# Editing a nanobody against a Selenomonas Gp49-like protein

The nanobody covers a mostly helical surface of its target, a Gp49-like PF05973 family protein from Selenomonas. Acidic side chains lie there among tyrosines and aliphatic residues, with a short stretch of strand alongside.

Target sequence: MNPVYEILMTEEVDDYIASLDEHAMTNKEAKQQLKRLYYQLELLEQLGTRAPKKICRYLRDDLWELRPGDDRIIFFVWQNGTIVLLHTFSKKSQKTPVQEIRTALRKKQQWEKDFSSR

Starting nanobody: QVQLQESGGGLVQAGGSLRLSCAASGYTLSIHPVGWYRQAPGKEREFVAAISPLGSTDYADSVKGRFTISRDNAKNTVYLQMNSLKPEDTAVYYCAALSWITDEWAYWGQGTQVTVSS

Predicted complex (target, then binder):
């Protein structure tokens, strides 16, 4: 096993996962989505941005996107082998909307301010 | 390599308490189900308790009401609080983590001995 990445999340992404978990109790699609998400998070944990391109894509400005089903999670690689999941949205087109990228950049900057190094 | 490490085992008198810890290196326990199993001499390994990423718990009937599994994500550690210990609880206790990729308990610690004297 190559270097393992630590996974950290903003409150927004934590809330997304908690909502999926709550819905998964009675909804088959939510259950499949939750399992798909954890599968992809484990791949990020093991491979980082070397995860398969159908799961993980570079956007711009050091931002990447994880692609669980019809949802997207924008993340960046933060120092010392840490991946920070910043922002989530539902994909409605092939292109990631500029507004979602702007939101993710703002959250990245806030993260770096709040948790300055290490 | 991903490694789970148990601690907190030892010798205790019946009716006493112990707290076991399971810490991971190179692995984010907060996104994986974690469980405790035990194996007594001459017996098969048996399920004791498990905790999900979002805190849902499950217990073997033989330990319900006496054992409590908990998670401290800040310390990347899972605990097993064992109260009202009986000689029948004597075993090697193992922690394990579920891999979402294989859908199996893929990572195991080396075990910690718990001995309950009458």
């Amino acid at each position: 096993m190559n270097p393992v990445y630590e996974i950290l999340m903003t409150e927004e992404v934590d809330d997304y996962i908690a909502s999926l978990d709550e819905h998964a109790m009675t909804n088959k699609e939510a259950k499949q989505q939750l399992k798909r998400l954890y599968y992809q998070l484990e791949l990020l944990e093991q491979l980082g941005t070397r995860a398969p391109k159908k799961i993980c894509r570079y956007l711009r400005d050091d931002l990447w996107e994880l692609r669980p089903g019809d949802d997207r999670i924008i993340f960046f690689v933060w120092q010392n082998g840490t991946i920070v999941l910043l922002h989530t949205f539902s994909k409605k087109s092939q292109k990631t909307p500029v507004q979602e990228i702007r939101t993710a950049l703002r959250k990245k900057q806030q993260w770096e301010k709040d948790f300055s190094s290490r | 390599q991903v490694q789970l490490q148990e601690s907190g085992g030892g010798l205790v008198q019946a009716g006493g308490s112990l707290r076991l810890s399971c810490a991971a290196s190179g692995y984010t326990l907060s996104i994986h189900p974690v469980g405790w199993y035990r194996q007594a001499p001459g017996k098969e390994r048996e399920f004791v308790a498990a905790i999900s990423p979002l805190g849902s718990t499950d217990y073997a009937d033989s330990v319900k009401g006496r054992f409590t599994i908990s998670r401290d994500n800040a310390k990347n550690t899972v605990y097993l609080q064992m109260n009202s210990l009986k000689p029948e609880d004597t075993a090697v206790y193992y922690c394990a983590a579920l891999s979402w990729i294989t859908d199996e308990w893929a990572y195991w610690g080396q075990g910690t001995q718990v001995t309950v004297s009458s």

At the start, the binder's CDR1 loop meets the target around E45, CDR2 reaches I17, D21 and Y38, and CDR3 gathers around E42. Numbering is sequential along each chain and follows no antibody scheme.

All structures here are generated by a model, and the effects on binding are predicted from them rather than measured. Each step is made on, and compared with, the best design so far, called the working design.

## Step 1: P53L

Does P53L improve recognition of the target?

Prediction: No, recognition worsens. Proline in CDR2 rests against target Y38, and so does leucine, while binder Y107 gains a hydrogen bond to target E42. These contacts do not explain the decline. Proline stays.

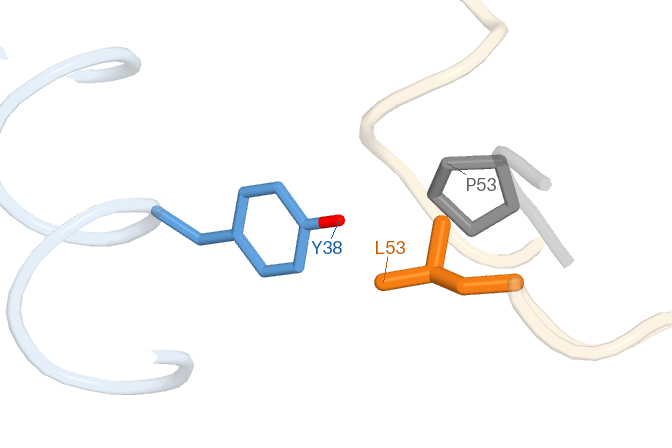
P53L beside target Y38, with the old side chain gray, the new one orange and the target's residues blue. Here and below, any dashes link polar atoms that lie close in one sampled model; the text counts only contacts that most of the models share.

## Step 2: W100V

Tighter or looser binding after W100V?

Prediction: Much looser. Tryptophan in CDR3 lies against target Y38, and its backbone hydrogen-bonds to target E42. With valine, the nanobody cannot be placed reliably, perhaps because a small branched side chain cannot replace the broad ring. The edit is dropped.

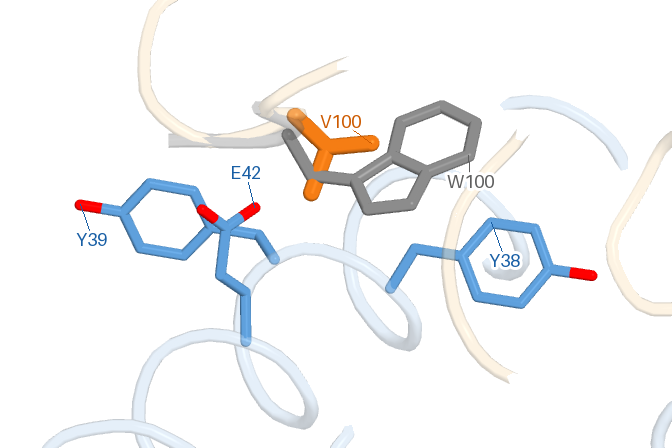
W100V with target Y38, Y39 and E42.

## Step 3: W100Y

What would you expect W100Y to do to binding strength, if anything?

Prediction: Probably weaken it. Tyrosine keeps both of tryptophan's interactions and also touches target Y39, while binder Y107 gains a hydrogen bond to target E42. The contacts show no obvious loss, though the larger indole may simply fit better. Tryptophan remains.

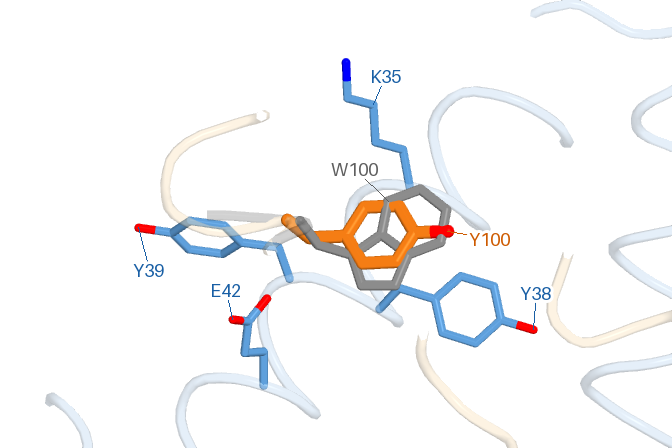
W100Y with target K35, Y38, Y39 and E42.

## Step 4: S99N and I101H

If built, would the S99N and I101H variant beat the working design?

Prediction: Probably not; it would fall far short. In CDR3, S99 and the backbone of I101 hydrogen-bond to target E42, and the isoleucine nestles against target Y39, E42 and L43. The variant has no dependable placement. Crowding at 99 or added polarity at 101 could be responsible, and neither edit is kept.

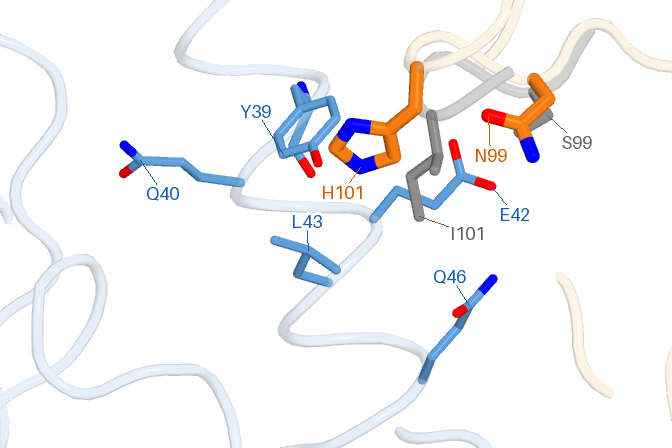
S99N and I101H, laid onto the earlier design's pose, with target Y39, E42 and L43.

## Step 5: T28K

How does T28K fare against the target, compared with the working design?

Prediction: It fares worse. This CDR1 threonine hydrogen-bonds to the backbone of target I7 and, through both side chain and backbone, to target E45. Lysine only grazes target E6 and E45, so its charge seems to offer too little in return. Threonine stays.

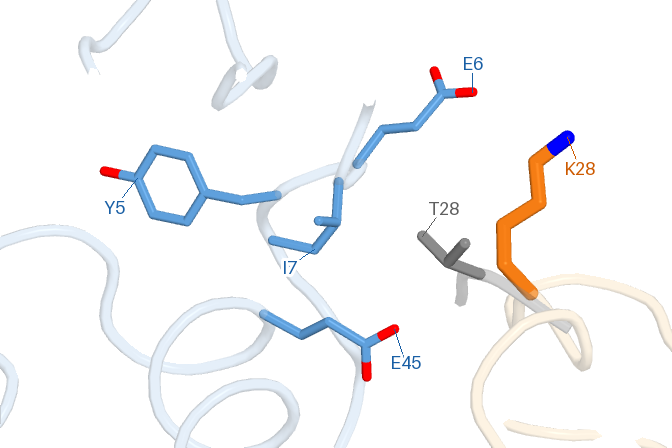
T28K with target E6, I7 and E45.

## Step 6: S99Q

Any binding penalty from S99Q?

Prediction: Yes, a large one. Serine hydrogen-bonds to target E42. Glutamine could do so in principle, yet no convincing complex emerges, which suggests that this CDR3 site needs a short side chain. Serine is retained.

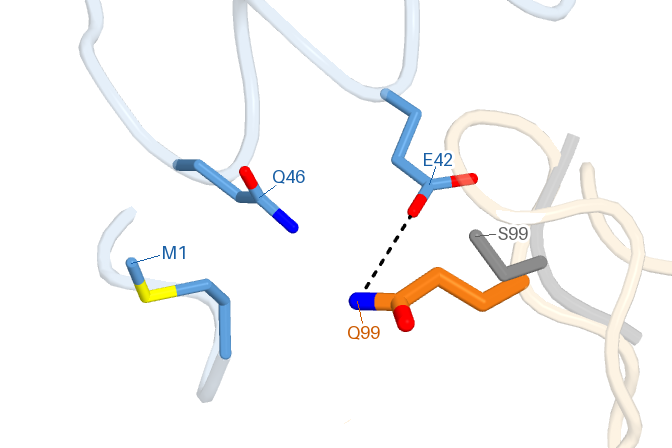
S99Q with target M1, E42 and Q46.

## Step 7: W100L and D103G

Do W100L and D103G improve recognition of the target?

Prediction: No, recognition worsens sharply. CDR3 gives up the ring against target Y38 and an aspartate that just brushes target K35, and the binding position becomes uncertain. Losing tryptophan is a plausible cause given the earlier steps, but glycine might also loosen the loop. Both edits are dropped.

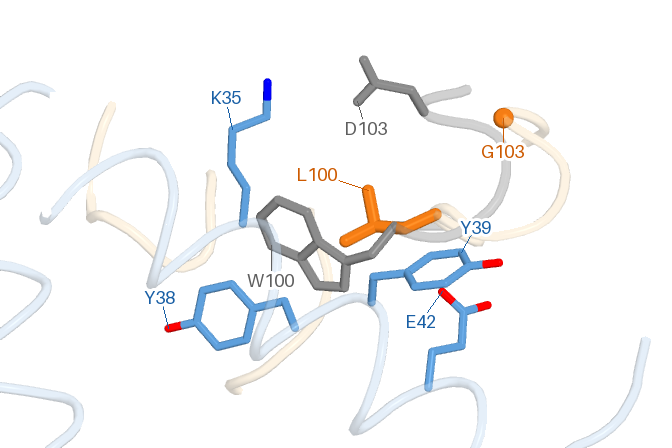
W100L and D103G with target K35, Y38, Y39 and E42.

## Step 8: H32R

Tighter or looser binding after H32R?

Prediction: Looser. Histidine in CDR1 leans on target E42 and hydrogen-bonds to target E45. Arginine forms a salt bridge with E45 but gives up that packing. Hydrogen bonds from binder T28 to E45 and from the binder's I101 backbone to E42 also disappear. The longer side chain apparently disturbs more than it adds, and histidine stays.

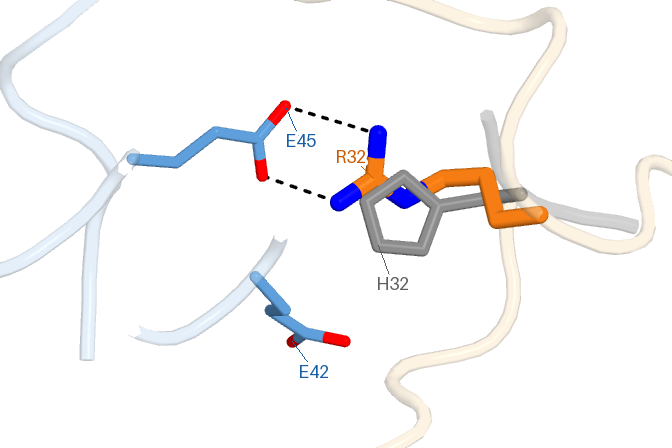
H32R with target E42 and E45.

## Step 9: H32K and P53M

What would H32K with P53M do to binding strength?

Prediction: Probably weaken it greatly. Lysine likewise trades histidine's contacts for a salt bridge with target E45, while methionine takes proline's place against target Y38. Binder Y27 loses its packing against E45, although binder Y107 gains packing and a hydrogen bond with target E42. The loss cannot be assigned to either edit, and neither is kept.

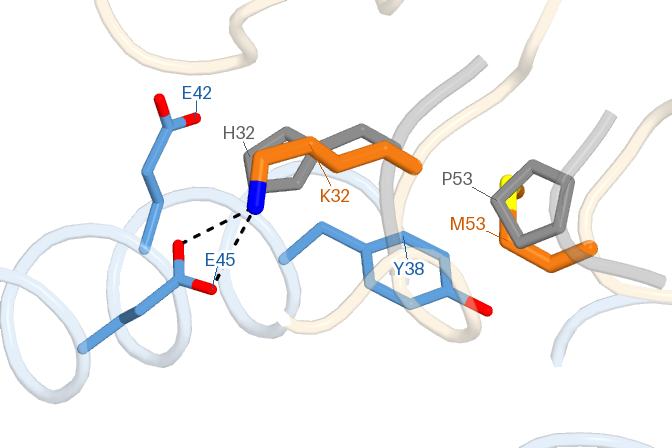
H32K and P53M with target Y38, E42 and E45.

## Step 10: I31F

Would an I31F variant bind better than the working design?

Prediction: Probably not; it would trail by a wide margin. Isoleucine in CDR1 sits against target Y38 and L41. Phenylalanine keeps L41 but leaves Y38 for target I7 and M9. Binder T28 loses its hydrogen bonds to target E45, while binder Y107 gains one to target E42. The bulky ring may shift CDR1 out of position. Isoleucine remains.

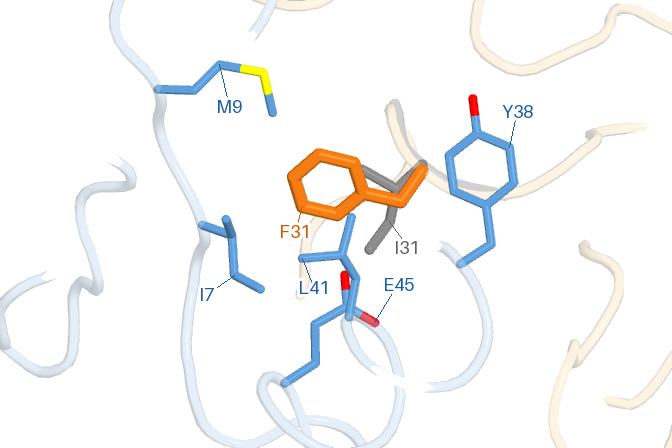
I31F with target I7, M9, Y38, L41 and E45.

## Step 11: S56R

How does S56R compare with the working design?

Prediction: It fares better. Serine in CDR2 has no lasting contact with the target. Arginine reaches far enough to form a salt bridge with target D21 and lie against M25, and binder L54 picks up target A18. Its length and charge seem to extend the interface without sacrificing existing contacts. S56R joins the working design.

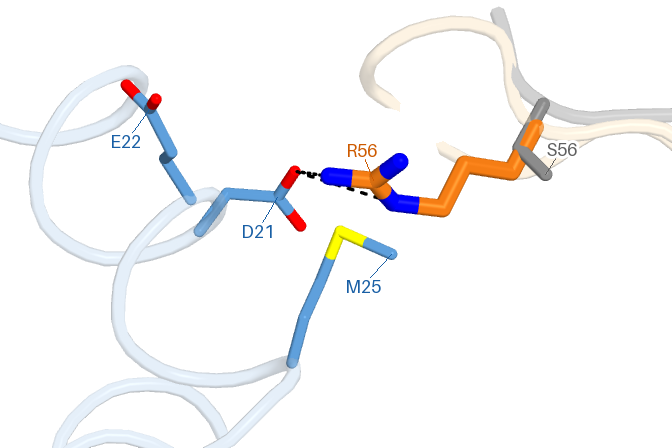
S56R with target D21, E22 and M25.

## Step 12: R56A and W100Q

Any binding penalty from R56A with W100Q?

Prediction: Yes, a heavy one. The edits remove both the arginine that reaches target D21 and M25 and the ring that covers target Y38, leaving no trustworthy arrangement of the complex. Either loss could matter, and the working design keeps R56 and W100.

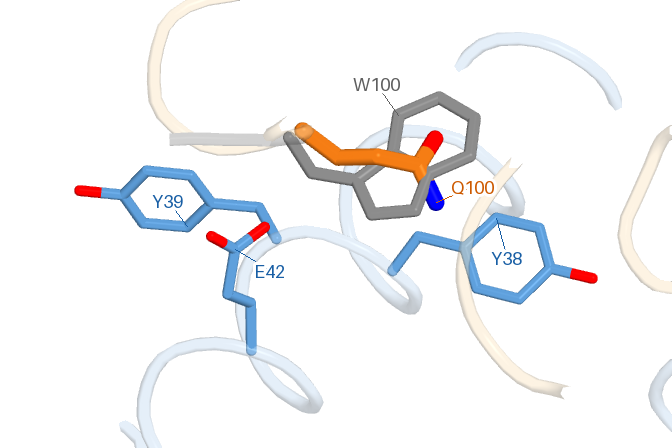
W100Q with target Y38, Y39 and E42.

## Step 13: R56Y

Does R56Y give better recognition of the target?

Prediction: No, recognition is much worse. Tyrosine touches target D21 and M25, but a hydrogen bond replaces the salt bridge to D21, and binder L54 loses target A18. Reach alone appears insufficient here without positive charge. Arginine stays.

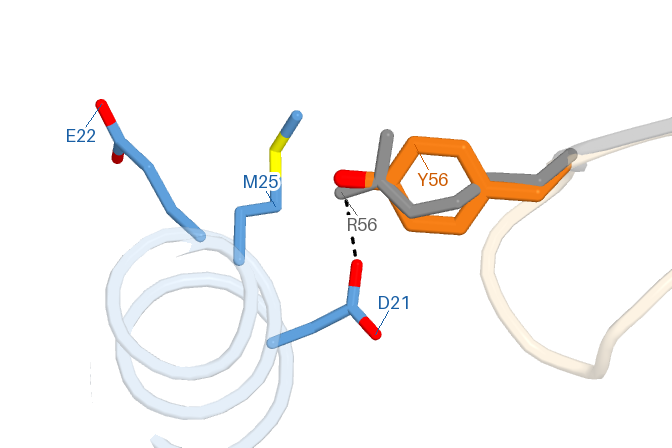
R56Y with target D21, E22 and M25.

## Step 14: I101Y

Is binding tighter or looser after I101Y?

Prediction: Looser. Tyrosine preserves CDR3's contacts with target Y39 and L43 and the backbone hydrogen bond to target E42, but loses isoleucine's packing against that glutamate. A compact aliphatic side chain probably fits this helix better. The edit is set aside.

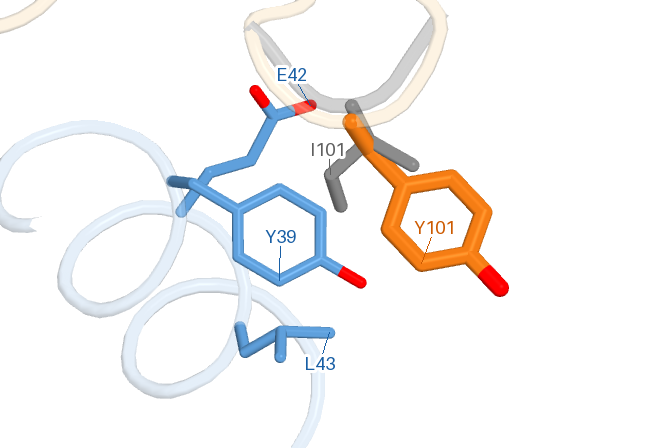
I101Y with target Y39, E42 and L43.

## Step 15: H32Q and P53M

What effect on binding would you expect from H32Q with P53M?

Prediction: Probably a severe weakening. Binder H32 engages target E42 and E45, and binder P53 meets target Y38. With both replaced, the nanobody finds no reliable position. Glutamine may be a poor substitute for the histidine ring, but neither edit is tested alone. Both are dropped.

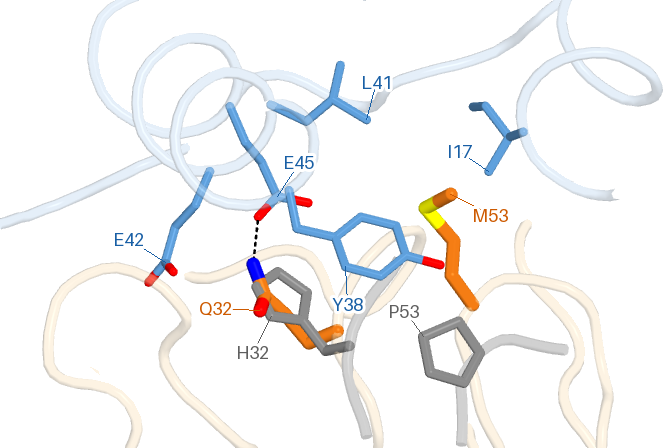
H32Q and P53M with target Y38, L41, E42 and E45.

## Step 16: G26S and L54K

If built, would the G26S and L54K variant beat the working design?

Prediction: Most likely, yes. Lysine in CDR2 keeps leucine's packing against target I17, A18 and D21, and adds a salt bridge to target D14. In CDR1, glycine skims target V4, whereas serine makes no stable contact. The salt bridge is a plausible explanation, though the edits' effects are not separated. Both enter the working design.

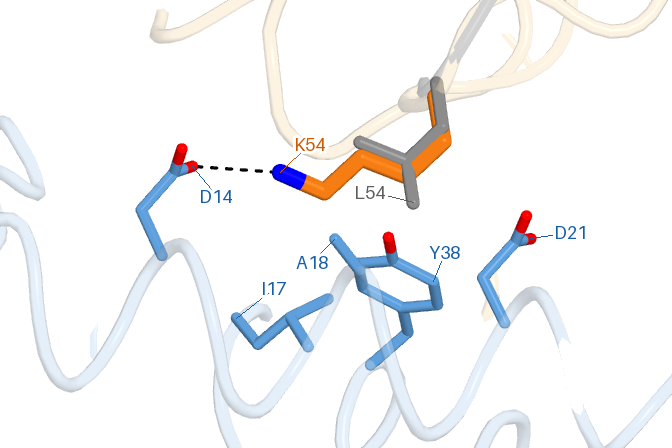
L54K with target D14, I17, A18 and D21.

## Step 17: T28R and Y107H

How does T28R with Y107H fare beside the working design?

Prediction: About equally. Arginine exchanges threonine's hydrogen bonds to target I7 and E45 for packing against target E6. In CDR3, Y107 lightly touches target E42 and Q46, while histidine has no consistent partner. Binder R56 also gains packing against target D21. Gains and losses may cancel, and neither edit is adopted.

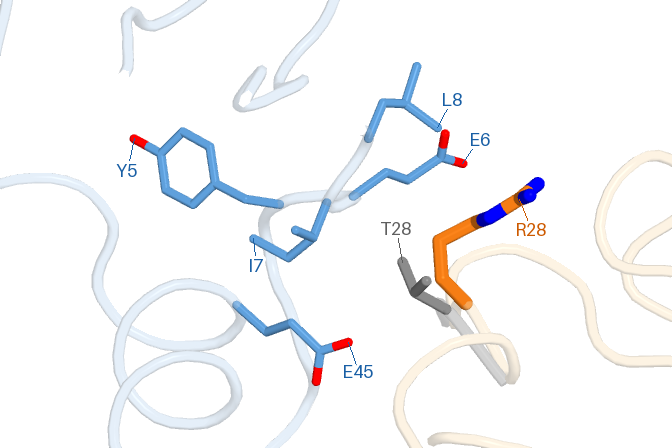
T28R with target E6, I7 and E45.

## What does this target want from a binder?

The best design overall carries G26S, L54K and S56R, and is predicted to bind far better than the start. Its interface is modelled with confidence and also includes a salt bridge from binder D103 to target K35.

Final nanobody: QVQLQESGGGLVQAGGSLRLSCAASSYTLSIHPVGWYRQAPGKEREFVAAISPKGRTDYADSVKGRFTISRDNAKNTVYLQMNSLKPEDTAVYYCAALSWITDEWAYWGQGTQVTVSS

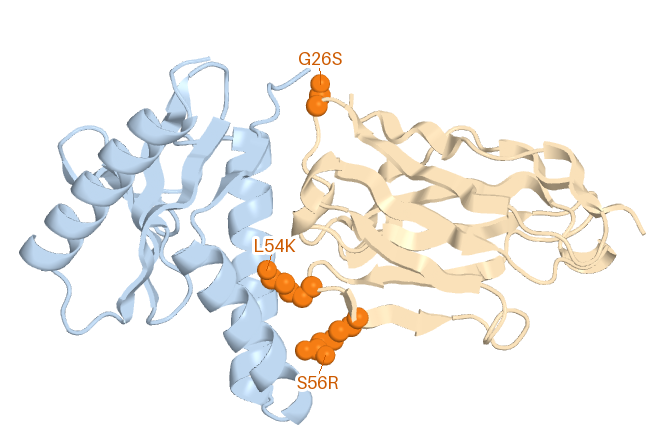
The whole final complex, with the target pale blue, the binder pale orange and the side chains that differ from the start as orange spheres.

The predictions favor a closely fitted core on the target helix bearing Y38, E42 and E45. In the binder's CDR3, that means a small hydrogen-bonding serine at 99, tryptophan at 100 and a branched aliphatic residue at 101, all bonding to target E42 through side chain or backbone. Nearby, they favor binder I31, H32 and P53. Threonine suits position 28, although arginine is tolerated alongside Y107H.

At the edge of this core, they favor long, positively charged CDR2 side chains: arginine at 56 for target D21 and, tested only with G26S, lysine at 54 for target D14.

They argue against shrinking binder W100, enlarging S99, placing aromatic rings at 31 or 101, or removing the charge at 56. Long basic residues at 32 also fare poorly despite pairing with target E45. A new salt bridge appears to help where it leaves the existing packing and hydrogen bonds largely intact.